# Substitutions in a minibinder against a DUF1330 domain-containing protein

Target sequence: MPAYWMARARVNTPDEYKKYAEQVPAILKNHGGKVLARGGDFKIMEGTDHFQRFVIIEFPTMEQGIACFNSEAYQSAAKFRRTDGAGEVEIVMLDGI

Starting binder sequence: SPSEVMEILRQMIEILAKHPDDPAAEARAAALEMLRDELARVAANGGEPPEGSGREAAERLAEEILELHRDAADSPAMKSLKAFVEIFFGFF

All structures and binding outcomes here are computed predictions rather than measurements.

## Step 1: arginine 55 to valine, phenylalanine 84 to serine, phenylalanine 88 to tyrosine

These binder substitutions were predicted to underperform the starting design, which remained the parent sequence, the best design so far. Position 55 lay in helix 3 and the others in helix 4. Neither design could be placed reliably on the target, so contacts could not explain the difference.

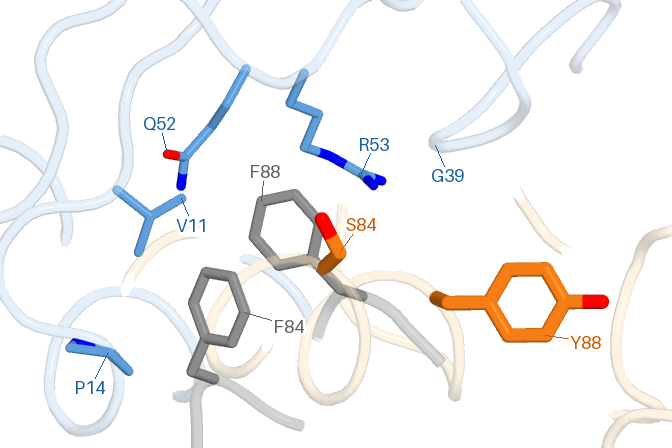
Binder phenylalanine 88 to tyrosine and phenylalanine 84 to serine, with old side chains gray, new ones orange, and target Val11, Pro14, Gln52 and Arg53 blue. These views use one predicted model apiece and draw its polar contacts as dashes; the discussion ignores those that don't recur across predictions.

## Step 2: isoleucine 15 to alanine

Alanine at position 15 produced looser predicted binding than the parent sequence and was dropped. It removed most of a hydrophobic side chain from helix 1, but with both binding modes uncertain, no particular contact could be blamed.

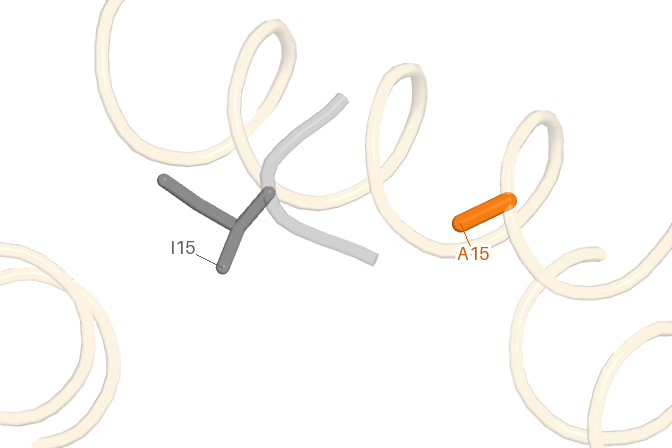
Binder isoleucine 15 to alanine, with the old binder laid onto the new pose.

## Step 3: glutamine 11 to asparagine, phenylalanine 91 to aspartate

Predicted affinity improved with this pair, and the variant became the parent sequence. The binder now had a well-defined position. Its Asn11, in helix 1, hydrogen-bonded to target Gln52, and the backbone of its loop residue Asp91 bonded to target Arg38. An acidic residue may suit the neighborhood of that arginine, although this step did not separate the two substitutions.

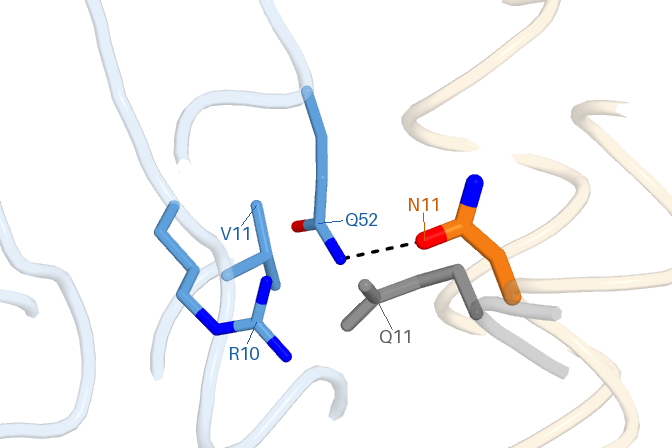
Binder glutamine 11 to asparagine, with target Arg10, Val11 and Gln52.

## Step 4: lysine 79 to arginine, alanine 83 to leucine

These helix 4 substitutions were predicted to fall far behind the parent sequence and were discarded. Binder Lys79 had only grazed target Asp15, while binder Ala83 had rested against target Pro14. The variant had no dependable placement. Leucine may have been too bulky where a methyl group met the proline ring, but it was not tried alone.

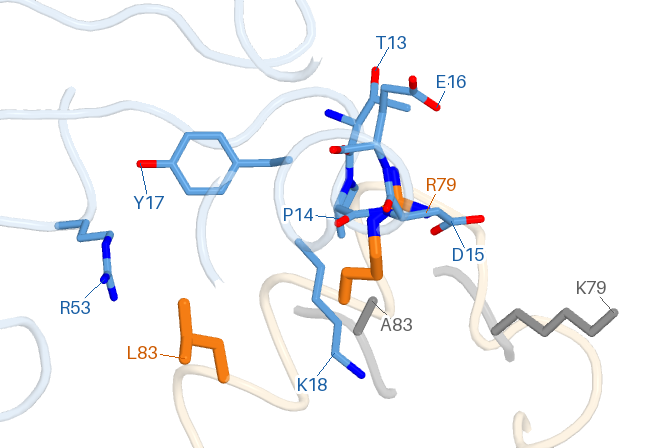
Binder alanine 83 to leucine and lysine 79 to arginine, overlaid on the earlier pose near target Pro14, Asp15 and Lys18.

## Step 5: glutamate 4 to arginine, alanine 83 to isoleucine, phenylalanine 92 to serine

Together these gave far looser modelled binding, and the parent sequence stood. Binder Glu4, in helix 1, had sat near the like charge of target Asp41, and binder Ala83 against target Pro14. The binder's terminal Phe92 had lain across target Lys18, Ala21, Glu22 and Pro25, with a backbone hydrogen bond to target Arg53.

No clear binding mode survived. Any relief of repulsion was plausibly outweighed by losing the aromatic ring, enlarging position 83 again, or both.

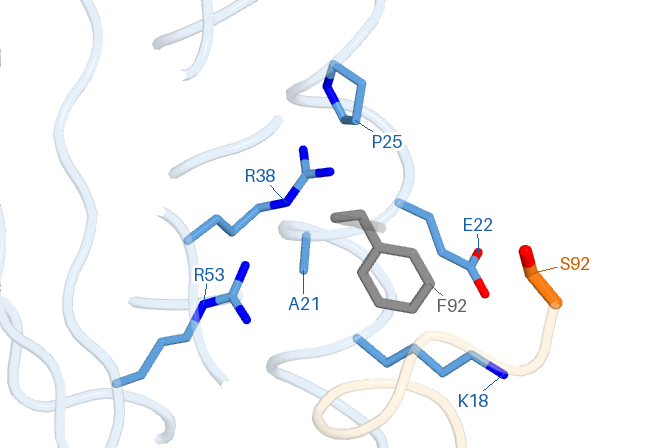
Binder phenylalanine 92 to serine, overlaid on the earlier pose with target Lys18, Ala21, Glu22 and Pro25.

## Step 6: aspartate 91 to leucine

Predicted affinity declined with leucine, so binder Asp91 stayed. Its backbone had hydrogen-bonded to target Arg38, whereas the variant could not be positioned with confidence. Leucine has the same backbone, so that bond alone did not explain the result. Aspartate may have helped through its charge or by shaping the loop.

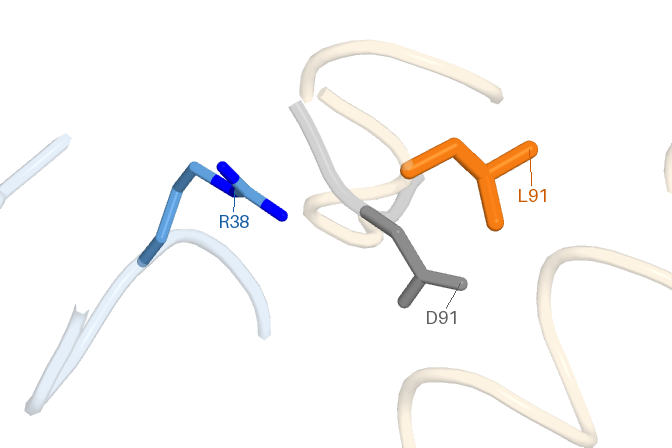
Binder aspartate 91 to leucine, beside target Arg38.

## Step 7: asparagine 11 to glutamine, serine 53 to asparagine, phenylalanine 88 to methionine

This set was predicted to outperform the parent sequence and replaced it. The restored binder Gln11 kept the hydrogen bond to target Gln52. In a binder loop, Asn53 hydrogen-bonded to target Asp41, where serine had made no lasting contact.

Binder Phe88 had merely brushed target Gly39 and Gln52, while Met88 packed against Gln52, perhaps because a flexible chain fitted better than a rigid ring. No single substitution could be credited.

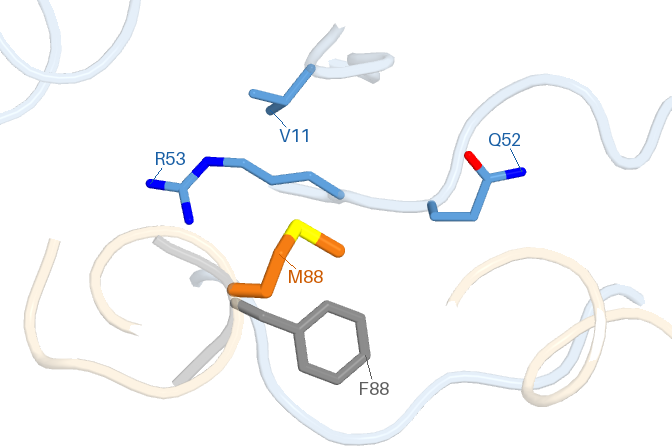
Binder phenylalanine 88 to methionine, with target Val11, Gln52 and Arg53.

## Step 8: glutamate 7 to lysine, isoleucine 15 to glutamine

These helix 1 substitutions loosened predicted binding relative to the parent sequence and were not kept. Binder position 7 exchanged packing against target Gln52 for packing and a salt bridge with target Asp49. Binder position 15 shifted from target Pro14 to Asn12.

Elsewhere, binder Met12 gained contact with target Val11, and binder Arg28 formed salt bridges with target Asp15 and Glu16. However, binder Glu4, Glu14 and Lys18 lost, respectively, their packing with target Phe42, salt bridge with target Arg10 and hydrogen bond to the target Asn12 backbone. The new charge pairs apparently did not repay these losses.

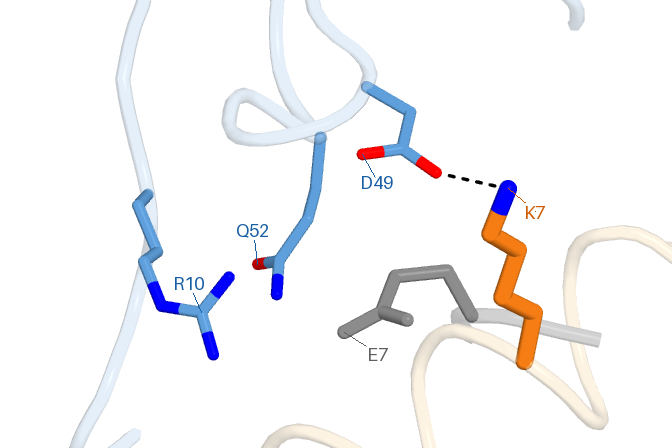
Binder glutamate 7 to lysine, with target Arg10, Asp49 and Gln52.

## Step 9: glutamate 4 to leucine, lysine 18 to arginine, glutamate 86 to lysine

Computed affinity fell with this set, leaving the parent sequence unchanged. Binder Leu4 still touched target Phe42 but lacked glutamate's hydrogen bond to the target Ile44 backbone. Binder Arg18 preserved the bond to the target Asn12 backbone. In helix 4, binder Glu86 had formed a salt bridge with target Lys18, whereas Lys86 only packed against it. Replacing opposite charges with like ones was a plausible cost.

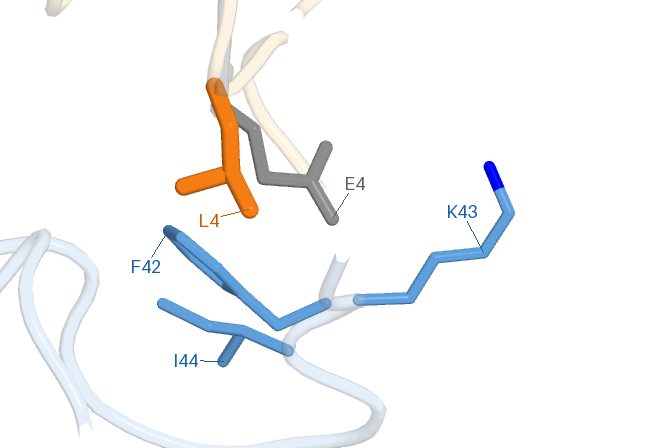
Binder glutamate 4 to leucine, with target Phe42, Lys43 and Ile44.

## Step 10: glutamate 86 to valine, methionine 88 to asparagine

This pair was predicted to underperform the parent sequence by a wide margin and was rejected. The variant's placement became uncertain. Valine could not reproduce binder Glu86's salt bridge to target Lys18, and the short, polar asparagine probably could not match binder Met88's packing against target Gln52.

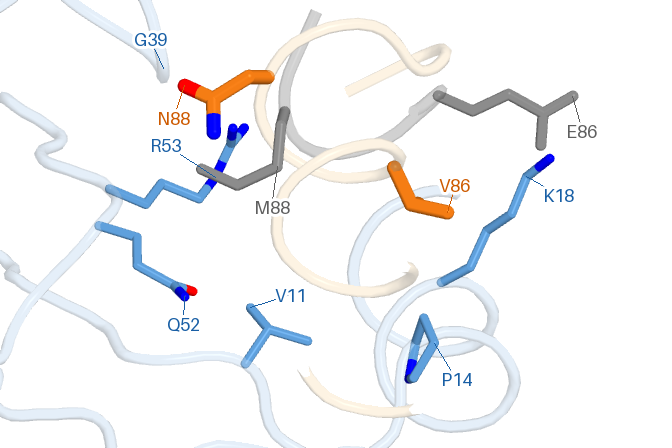
Binder methionine 88 to asparagine and glutamate 86 to valine, with target Lys18, Gln52 and Arg53.

## Step 11: glutamate 4 to isoleucine, arginine 55 to serine

These substitutions produced weaker modelled binding than the parent sequence, which was retained. Binder Ile4 kept contact with target Phe42 but lost the hydrogen bond to the target Ile44 backbone. Binder Arg55 had bonded to the target Gly39 backbone and lain against Gly40 and Asp41; the much shorter serine reached only Asp41.

Binder Asn53 also lost its bond to target Asp41, and binder Arg10 approached the like charge of target Arg10. Lost hydrogen bonds and added repulsion may both have contributed.

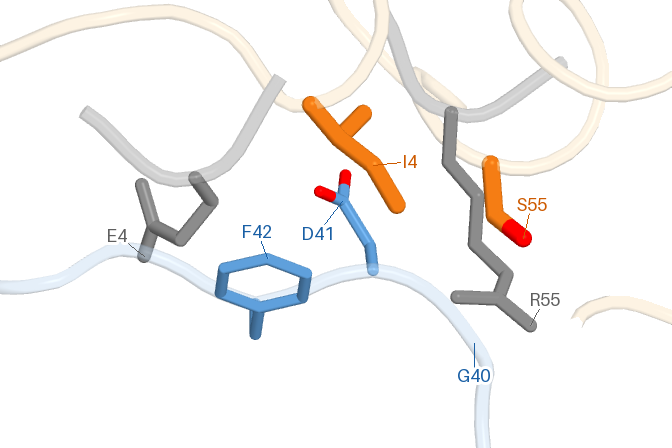
Binder arginine 55 to serine and glutamate 4 to isoleucine, with the old binder laid onto the new pose near target Gly40, Asp41 and Phe42.

## Step 12: serine 3 to threonine, isoleucine 8 to asparagine

Expected affinity dropped below that of the parent sequence, and neither substitution was kept. Binder Ser3, in the opening loop, had lightly touched target Asp49, and binder Ile8, in helix 1, had packed against target Gln52. Neither replacement held a steady contact, and binder Phe84 lost its packing with target Val11. Isoleucine may have supported the surrounding hydrophobic surface.

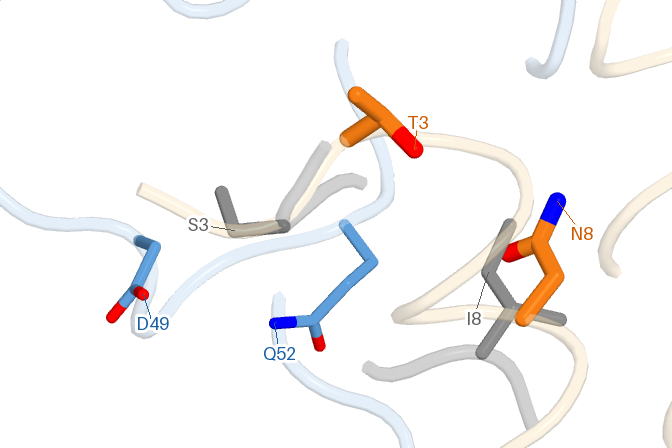
Binder isoleucine 8 to asparagine and serine 3 to threonine, with target Asp49 and Gln52.

## Step 13: lysine 18 to tyrosine, phenylalanine 92 to asparagine

In the predictions this pair trailed the parent sequence by far, and it was set aside. Binder Lys18, in helix 1, had hydrogen-bonded to the target Asn12 backbone, while binder Phe92 had covered target Lys18, Ala21 and Glu22. As in step 5, a small polar residue at position 92 accompanied the loss of a defined binding mode, although again it was not the only change.

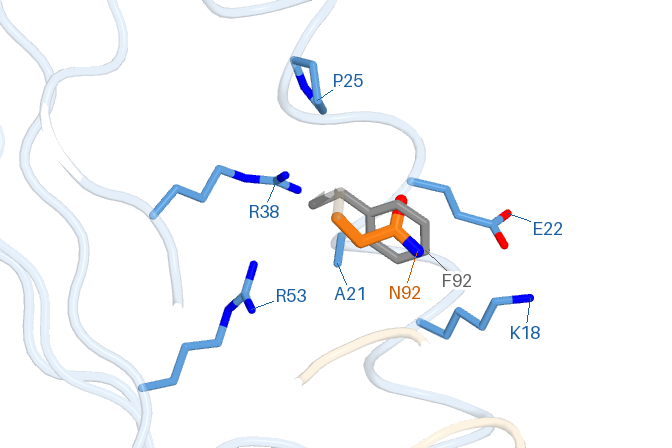
Binder phenylalanine 92 to asparagine, with target Lys18, Ala21, Glu22 and Arg53.

## Step 14: glutamate 4 to arginine, phenylalanine 84 to methionine, phenylalanine 92 to proline

This set gave far looser predicted binding than the parent sequence and was discarded. Binder Glu4 had contacted target Phe42 and Ile44, binder Phe84 had covered target Val11 and Pro14, and binder Phe92 had lain along the target helix around Ala21. The variant could not be placed reliably, possibly because two aromatic packing surfaces disappeared at once. Proline may also have disturbed the backbone bond from position 92 to target Arg53.

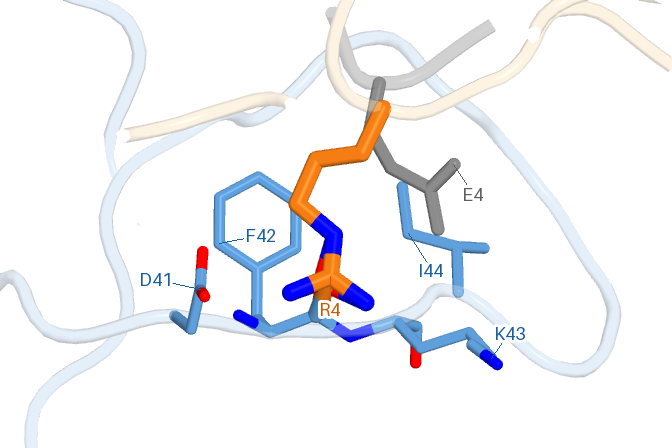
Binder glutamate 4 to arginine, with target Asp41, Phe42, Lys43 and Ile44.

## Step 15: glutamate 7 to leucine

Predicted affinity rose with leucine, and this variant became the parent sequence. Binder Glu7 had rested against target Gln52, whereas Leu7 packed against target Phe42 and Asp49. Binder Arg10 gained a salt bridge with target Asp49, while binder Asn53 lost its bond to target Asp41. Leucine probably suited the aromatic ring while removing a negative charge near an acidic target residue.

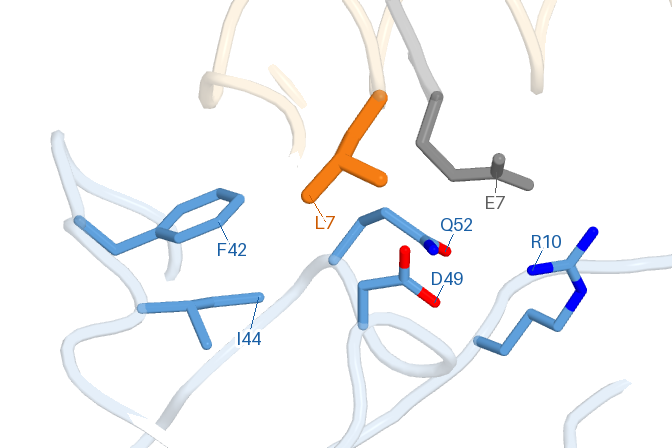
Binder glutamate 7 to leucine, with target Phe42, Asp49 and Gln52.

## Step 16: glutamate 4 to tyrosine

The tyrosine variant was predicted to outperform the parent sequence and was carried forward. Binder Glu4 had packed against target Asp41 and Phe42 and bonded to the Phe42 backbone, but its charge lay close to that of Asp41. Tyr4 kept the packing without the bond or the repulsion.

Binder Ser1 gained contact with target Ile44, while binder Arg55 lost its packing with target Gly40 and a salt bridge with Asp41. Removing the charge while supplying a broad ring apparently outweighed the losses.

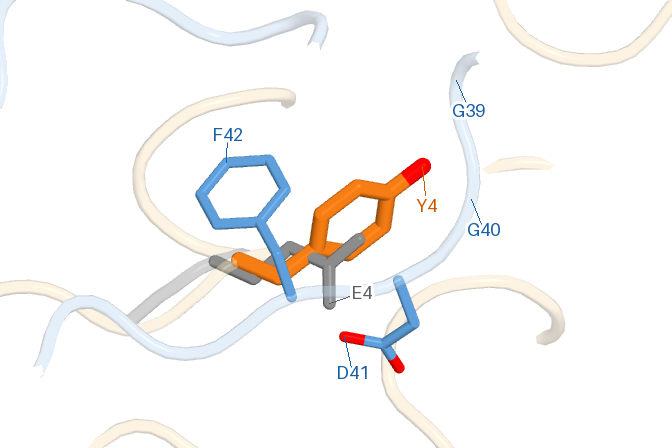
Binder glutamate 4 to tyrosine, with target Gly39, Gly40, Asp41 and Phe42.

## The final design and what the target favored

The step 16 variant ranked best, with predicted binding far better than the start. It differed from the start by Tyr4, Leu7, Asn53, Met88 and Asp91, and its interface was modelled with confidence.

Final binder sequence: SPSYVMLILRQMIEILAKHPDDPAAEARAAALEMLRDELARVAANGGEPPEGNGREAAERLAEEILELHRDAADSPAMKSLKAFVEIMFGDF

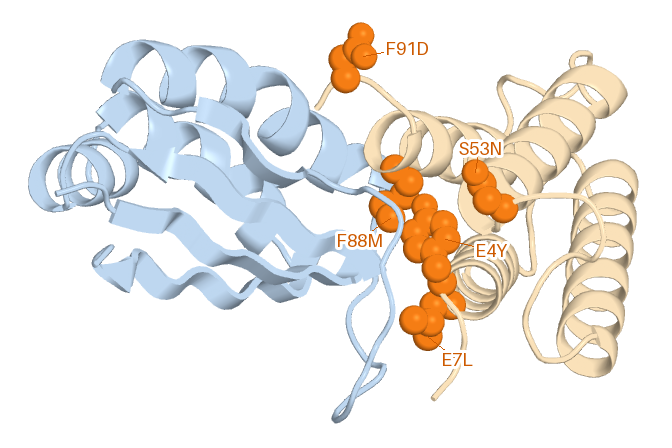
The whole final complex, with the target pale blue, the binder pale orange and side chains that differ from the start as orange spheres.

The predictions favored hydrophobic packing from binder helix 4 and the tail: a small Ala83 against target Pro14, Phe84 and Ile87 over target Val11 and Pro14, a flexible Met88 against target Gln52 and Arg53, and an aromatic Phe92 along the target helix from Lys18 to Pro25. At binder position 91, whose backbone bonded to target Arg38, they preferred aspartate to leucine.

In binder helix 1, they favored Tyr4 and Leu7 over glutamates beside target Phe42 and its acidic neighbors, and Ile15 against target Pro14. Polar contacts completed the interface. Binder Arg10, Glu14 and Glu86 paired with target Asp49, Arg10 and Lys18, respectively, and binder Gln11, Lys18 and Arg55 hydrogen-bonded to the target backbone.

The predictions argued against enlarging binder position 83, removing the rings at 84 or 92, losing the acid at 86, or shortening the side chains at 8, 55 or 88. These cautions all came from combined substitutions, so each remained less certain than the preferences isolated at positions 4, 7, 15 and 91.